# Changing a nanobody against an ABM domain-containing protein

The starting design is a nanobody against an ABM domain-containing protein from Actinomycetes.

Target sequence: MSTSQKFVQIVDFETDRIDEMRALAEEGEQGFAGREDAPKRRLVLRDRNRPDHYLVVVEFDSYEAAMRNSESEETGKFAQRMAALCTRPPTFTDCDVVDAAEF

Starting nanobody: EVQLLESGGGEVQPGGSLRLSCAASGFTFAYSAMSWYRQAPGKQREWVSYILNEPFLEYAESVKGRFTISRDNAKNTLYLQMSSLRAEDTAVYYCAKSRYAFPPNEGDDNFKVWGQGTLVTVKP

The predicted pose of the binder on its target:
């Protein structure tokens, strides 16, 4: 059973410009590639009950890796551009992973 | 080195106004979410307002409608325009830099960088 060694950030946002957001995310992936503190896994979820509402689950190897990533110039630029595409301020929830499984 | 220097504090009558400034250096100001916090004597430091990297900002309910946060990215300066001041607004006001990708009002942690503070006193 996995413990809290991994860290997940959940990003909650709303946008009516999802195609632009998707293009931004693809561009950002190139900038993060190969970095030790970069995200390791990402899921983009669309709320079935609120079509402009999205959640992103971003996995890092540790809280410390996520924090170093959050101080990088590339992350700052991405966050600025992401917020500009939202209809309200995005919100963030920082989570320790307490259990994980593959089936 | 990240440095934040607040100014503009002082004494003011109830109902009065003050404008606080925070001069920032040592990081890319335009990419950072910036915030104001305050600490009244004998109380814990509390969040007042934040401004993200365009266009989003938010206020604590206790100051909404009375305070206006703004920033000038060309001058690396954060502002807080305070109006309709009340005795309960008396506090040391702090400018804070959060991590680039996180909202400033995530719980306190060791990654926020704080200024020295500027004292605002609202007279009885």
């Amino acid at each position: 059973m996995s413990t809290s060694q991994k860290f997940v950030q959940i990003v909650d946002f709303e946008t009516d410009r999802i195609d632009e957001m998707r293009a931004l995310a693809e561009e950002g992936e190139q900038g993060f590639a190969g970095r030790e503190d970069a995200p390791k896994r990402r899921l983009v979820l669309r709320d079935r009950n609120r079509p402009d509402h999205y959640l992103v689950v971003v996995e890092f190897d540790s809280y410390e890796a996520a924090m170093r990533n959050s101080e990088s110039e590339e992350t700052g630029k991405f966050a600025q551009r992401m917020a500009a595409l939202c209809t309200r301020p995005p919100t963030f929830t920082d989570c320790d992973v307490v259990d994980a499984a593959e089936f | 080195e990240v440095q934040l220097l607040e100014s503009g504090g002082g004494e003011v009558q109830p109902g009065g106004s003050l404008r606080l400034s925070c001069a920032a250096s040592g990081f890319t100001f335009a990419y950072s979410a910036m915030s104001w916090y305050r600490q009244a004597p004998g109380k814990q430091r509390e969040w007042v307002s934040y401004i993200l990297n365009e266009p989003f900002l938010e206020y604590a309910e206790s100051v909404k409608g009375r305070f206006t946060i703004s920033r000038d990215n060309a001058k690396n300066t954060l502002y807080l325009q305070m109006s309709s001041l009340r005795a309960e607004d008396t506090a040391v006001y702090y400018c804070a830099k959060s991590r680039y990708a996180f909202p400033p009002n995530e719980g306190d942690d060791n990654f926020k960088v704080w200024g020295q503070g500027t004292l605002v006193t609202v007279k009885p």

The binder's CDR1 loop meets the target's helical stretch from E73 to Q80, and its CDR2 rests against A83 and the C86–P89 loop. Its CDR3 spans the target's helical Y63, M67, S70 and E71 and strand residues F92 and D94.

Numbering is sequential along each chain. All structures and binding effects here are computed, not measured.

## Trial 1: E58→G and E106→Y

Problem: Neither binder glutamate, in CDR2 or CDR3, steadily contacts the target. True or false: these changes would cost binding.

Solution: False; predicted binding is retained, and the start remains the running best. G58 makes no steady contact and Y106 only grazes target F92, probably too little to matter.

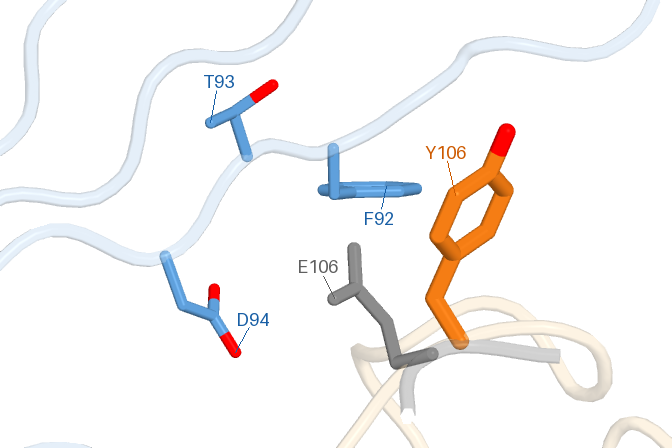
E106→Y near target F92, T93 and D94, with the old side chain gray, the new orange and target residues blue. The close-ups each come from a single predicted structure, whose polar contacts are dashed; only those that persist from model to model count as bonds in the text.

## Trial 2: S32→F

Problem: Binder S32, in CDR1, has no steady target partner. Should S32→F be considered a gain-of-binding variant?

Solution: Yes, it gains predicted binding and becomes the running best. F32 brushes target E73, while binder Y100 leaves S72 and G76. The ring may fill spare room, though these contacts hardly explain the gain.

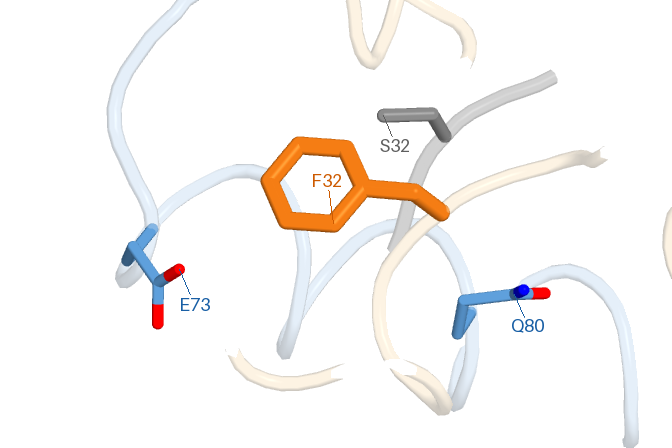
S32→F with target E73 and Q80.

## Trial 3: Y31→N and D108→A

Problem: CDR1's Y31 lies against target E73, G76 and K77; CDR3's D108 lacks steady contact. Would these changes be a gain or a loss?

Solution: A large predicted loss, leaving no reliable placement for the binder. Losing a broad ring against the helix is a plausible cause, but neither change is tested alone.

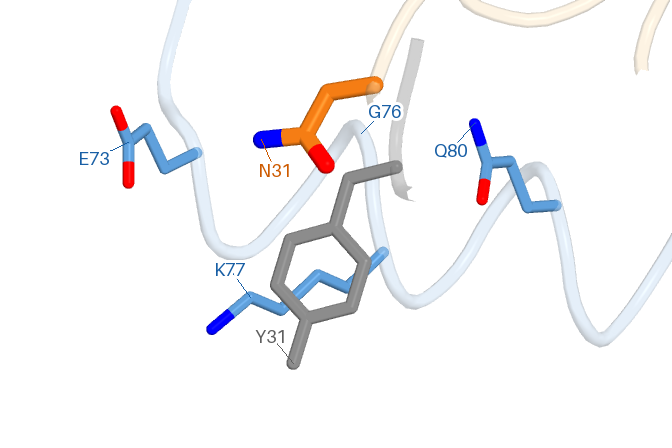
Y31→N with target E73, G76, K77 and Q80.

## Trial 4: P103→I

Problem: CDR3's P103 grazes target F92. Would isoleucine strengthen the binder's grip?

Solution: No, the predicted grip is far weaker, and the binder's position becomes uncertain. Isoleucine, branched close to the backbone, may suit this loop's shape poorly.

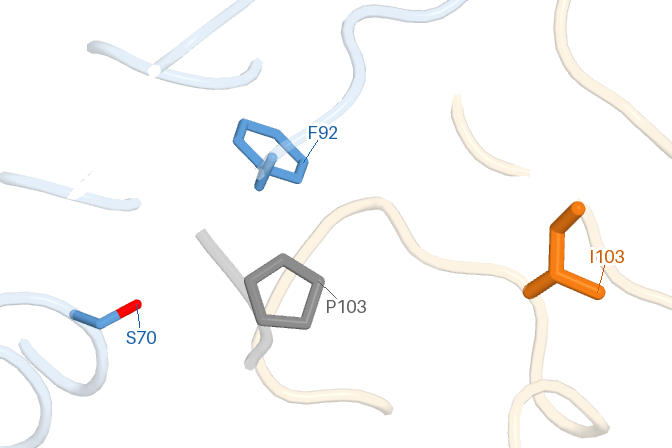
P103→I laid onto the earlier pose, with target S70 and F92.

## Trial 5: P103→F and P104→L

Problem: Of these CDR3 prolines, P103 skims target F92 and P104 has no steady partner. True or false: replacing both would cost binding.

Solution: False; predicted binding improves, and both changes join the running best. F103 nestles among target F7, Y63, A66, M67, S70 and D94. L104 meets target F92, whose backbone loses a hydrogen bond from binder N105. The ring plausibly fills a largely hydrophobic hollow that isoleucine could not, though credit belongs to the pair.

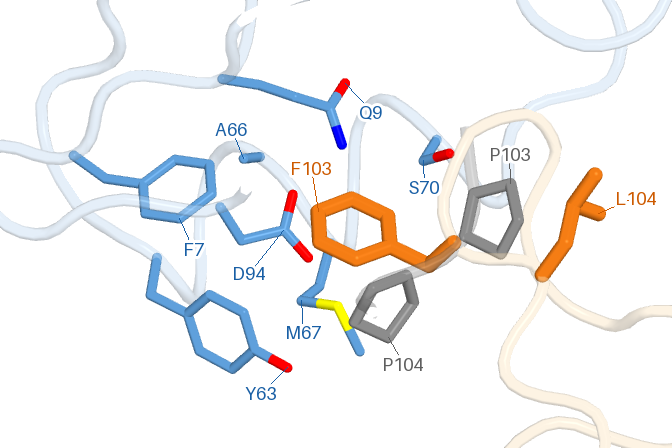
P103→F and P104→L with target F7, Y63, A66, M67, S70 and D94.

## Trial 6: L52→E and A101→H

Problem: CDR2's L52 touches target A83 and has a backbone hydrogen bond to Q80. CDR3's A101 bonds through its backbone to target S70 and touches T75. Is this a gain-of-binding variant?

Solution: No, predicted binding falls sharply. The binder shifts: H101 meets target P90 and F92, E52 scarcely reaches A83, and binder F56 leaves C86 and T87. Added bulk at 101 or charge at 52 may be responsible.

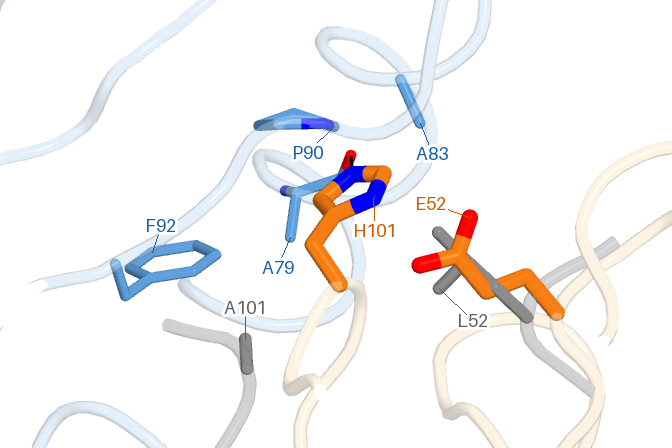
A101→H and L52→E with target A79, A83, P90 and F92, the old binder laid onto the new pose.

## Trial 7: K112→S

Problem: CDR3's K112 makes no lasting target contact. Would serine be a gain or a loss?

Solution: A large predicted loss. S112 also lacks a partner, while binder F32 loses target G76 and binder F102 loses M82. Direct contacts do not explain this; lysine may support the loop's shape.

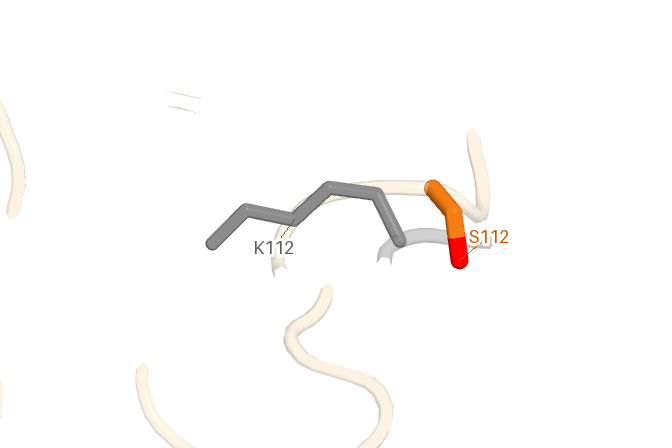
K112→S, with no target residue close enough to draw.

## Trial 8: F32→R and R99→K

Problem: Binder F32 now rests on target E73 and G76, and CDR3's R99 forms a salt bridge with target E71. Would these changes strengthen the grip?

Solution: No, the modelled grip weakens. The binder shifts, R32 only skims E71, and K99 has no steady partner. Positive charge alone seems insufficient for this acidic patch.

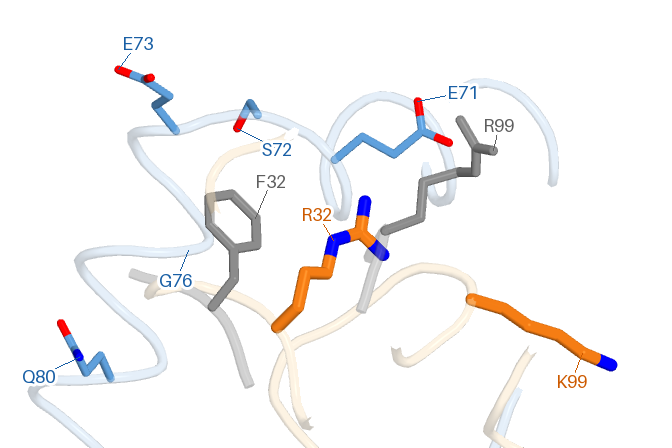
F32→R and R99→K with target E71, S72, E73, G76 and Q80.

## Trial 9: L52→Q and F56→N

Problem: In CDR2, L52 meets target Q80 and A83, and F56 lies along the target's C86–P89 loop. True or false: these changes would cost binding.

Solution: True, predicted binding drops steeply, and no dependable arrangement emerges. Polar amides probably replace these hydrophobic contacts poorly, though their separate effects are unknown.

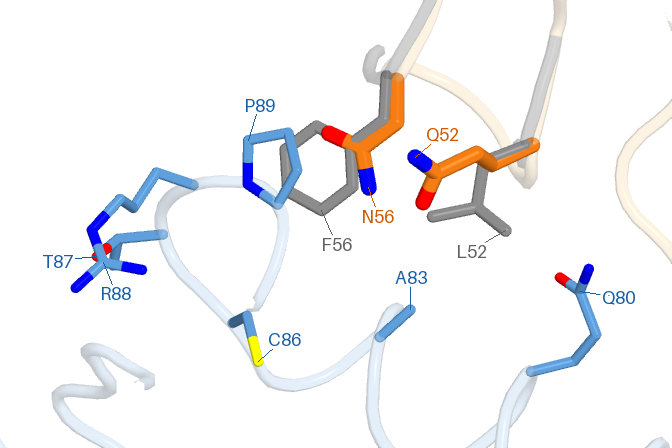
F56→N and L52→Q laid onto the earlier pose, with target Q80, A83 and C86–P89.

## Trial 10: F27→Y and A30→G

Problem: In CDR1, F27 lightly touches target E73, and A30 brushes Q80. Should this pair count as a gain-of-binding variant?

Solution: Yes, it gains computed binding and becomes the running best. Y27 and G30 keep the same faint contacts, leaving the gain unexplained.

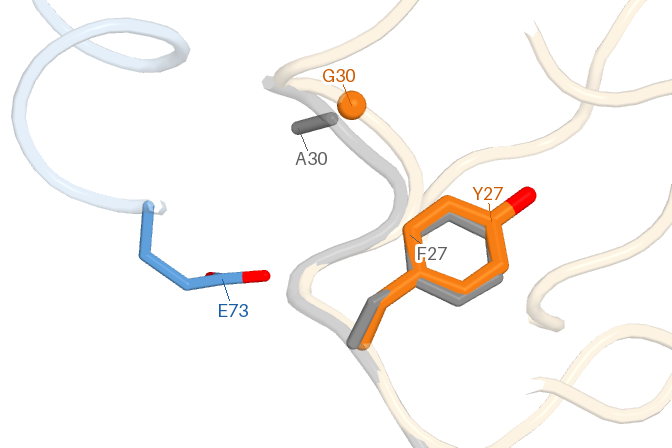
A30→G and F27→Y with target E73.

## Trial 11: F102→G

Problem: CDR3's F102 sits among target T75, F78, A79, M82 and F92, with backbone hydrogen bonds to Q9 and S70. Would glycine be a gain or a loss?

Solution: A predicted loss. G102 merely grazes F92, binder A101 loses a hydrogen bond to S70, and binder F103 leaves target F7 and Y63. The ring likely both fills a hydrophobic pocket and steadies its neighbors.

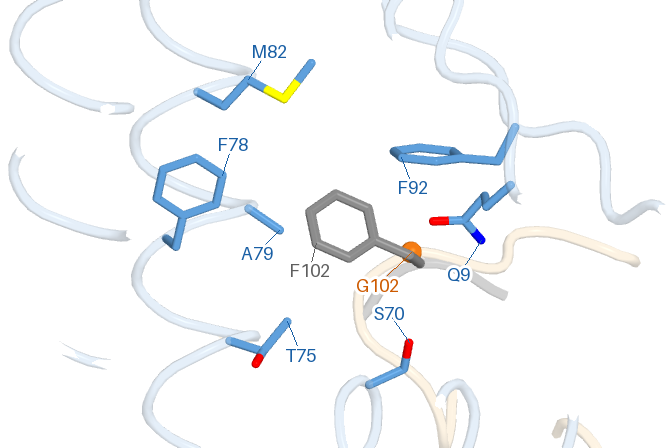
F102→G with target Q9, S70, T75, F78, A79, M82 and F92.

## Trial 12: A101→P

Problem: Binder A101 touches target T75 and hydrogen-bonds backbone to backbone with S70. Would proline tighten the grip?

Solution: No, the predicted grip weakens greatly, with no trustworthy placement. Proline lacks a backbone NH and restricts the chain, so it probably disrupts the pairing with S70.

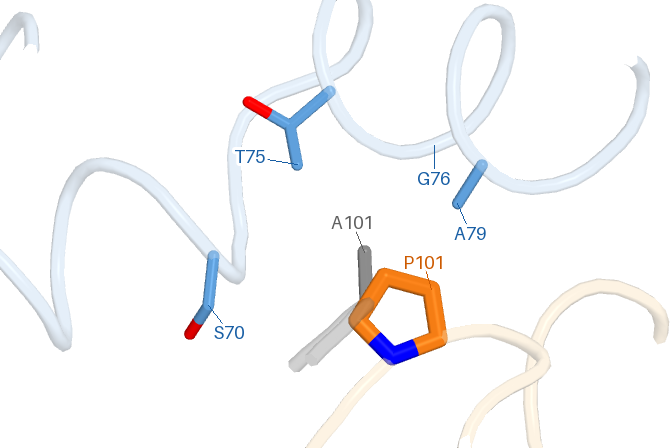
A101→P with target S70, T75, G76 and A79.

## Trial 13: L104→A

Problem: CDR3's L104 now makes only glancing contact with target F92. True or false: alanine would cost binding.

Solution: True, the predicted loss is large, and the binder's position is unresolved. So light a contact explains little; leucine may help brace the present loop.

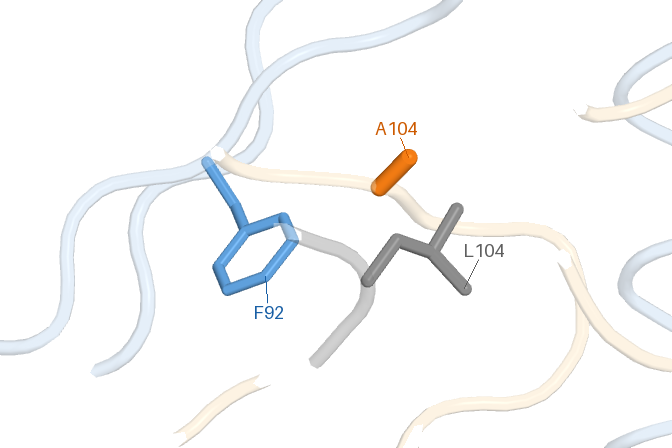
L104→A with target F92.

## Trial 14: L57→I

Problem: CDR2's L57 has no steady target contact. Is L57→I a gain-of-binding variant?

Solution: No, the predicted effect is neutral, and the running best stands. I57 also lacks a partner, which probably makes this conservative change easy to tolerate.

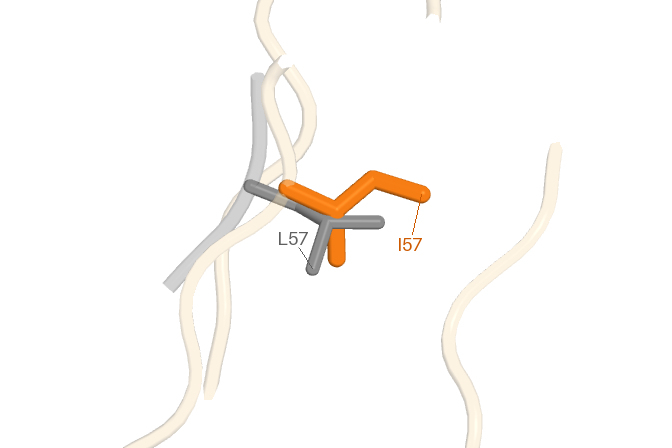
L57→I, with no target residue near enough to show.

## Trial 15: A101→P and K112→S

Problem: Binder A101 engages target S70 and T75, while K112 has no steady partner. Together, would these changes be a gain or a loss?

Solution: A large predicted loss, as with each alone. In a shifted pose, P101 touches target S70, G76 and A79 without the backbone bonds, and binder T28 loses its hydrogen bonds to E73. The new contacts apparently cannot replace those bonds.

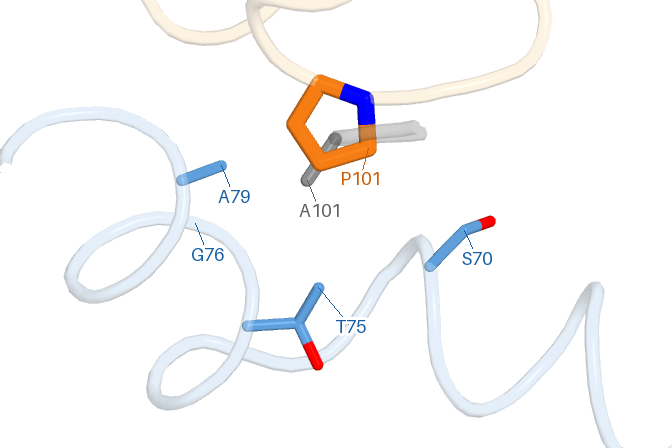
A101→P with target S70, T75, G76 and A79.

## Trial 16: G30→D and R99→L

Problem: Binder G30 skims target Q80, and R99 forms its salt bridge with target E71. Would these changes strengthen the grip?

Solution: No, the modelled grip is far weaker. D30 still skims Q80, and L99 touches E71 but cannot pair with its charge. The missing salt bridge may be responsible, as may aspartate replacing a flexible glycine.

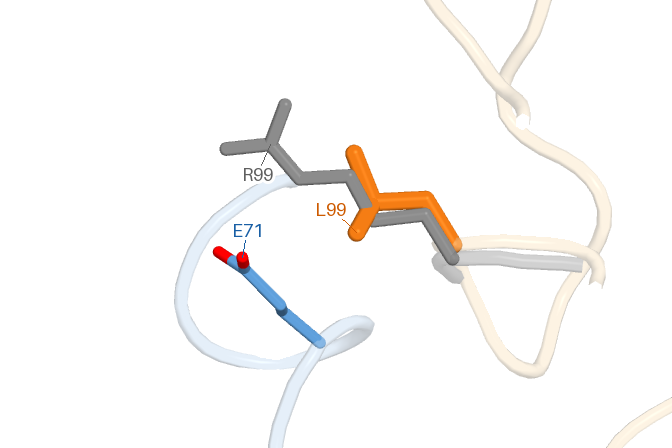
R99→L with target E71.

## The final design

The overall best carries F27→Y, A30→G, S32→F, P103→F and P104→L. It is predicted to bind far better than the start, with a confidently modelled interface.

Final sequence: EVQLLESGGGEVQPGGSLRLSCAASGYTFGYFAMSWYRQAPGKQREWVSYILNEPFLEYAESVKGRFTISRDNAKNTLYLQMSSLRAEDTAVYYCAKSRYAFFLNEGDDNFKVWGQGTLVTVKP

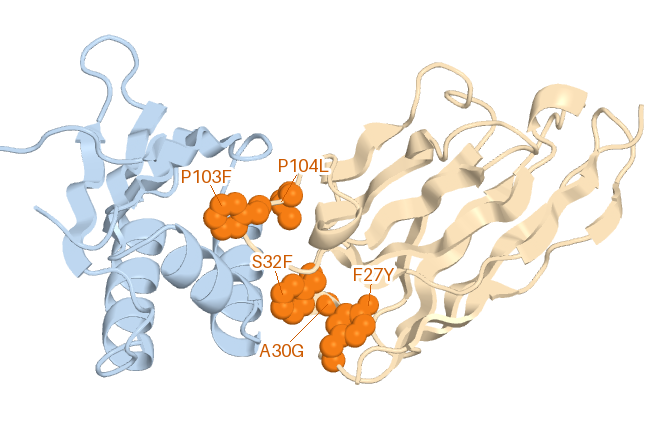
The final complex, with the target pale blue, the binder pale orange and side chains that differ from the start as orange spheres.

## What this target wants

The predictions favor a CDR3 with two aromatic anchors: F102 against target F78, M82 and F92, and F103 against F7, Y63 and M67, accompanied by leucine at 104. Beside them, they favor a small A101 whose backbone bonds to target S70, and arginine at 99 to pair with E71.

Around this core, the favored binder lays rings at 31 and 32 against the target helix near E73 and G76, hydrogen-bonds T28 to E73, and keeps Y27 with G30. Its L52 and F56 stay hydrophobic, with F56 covering the target's C86–P89 loop.

The predictions argue against proline at binder position 101, glycine at 102, isoleucine at 103 and alanine at 104. They also disfavor serine at 112, so a residue without target contacts is not necessarily free to change.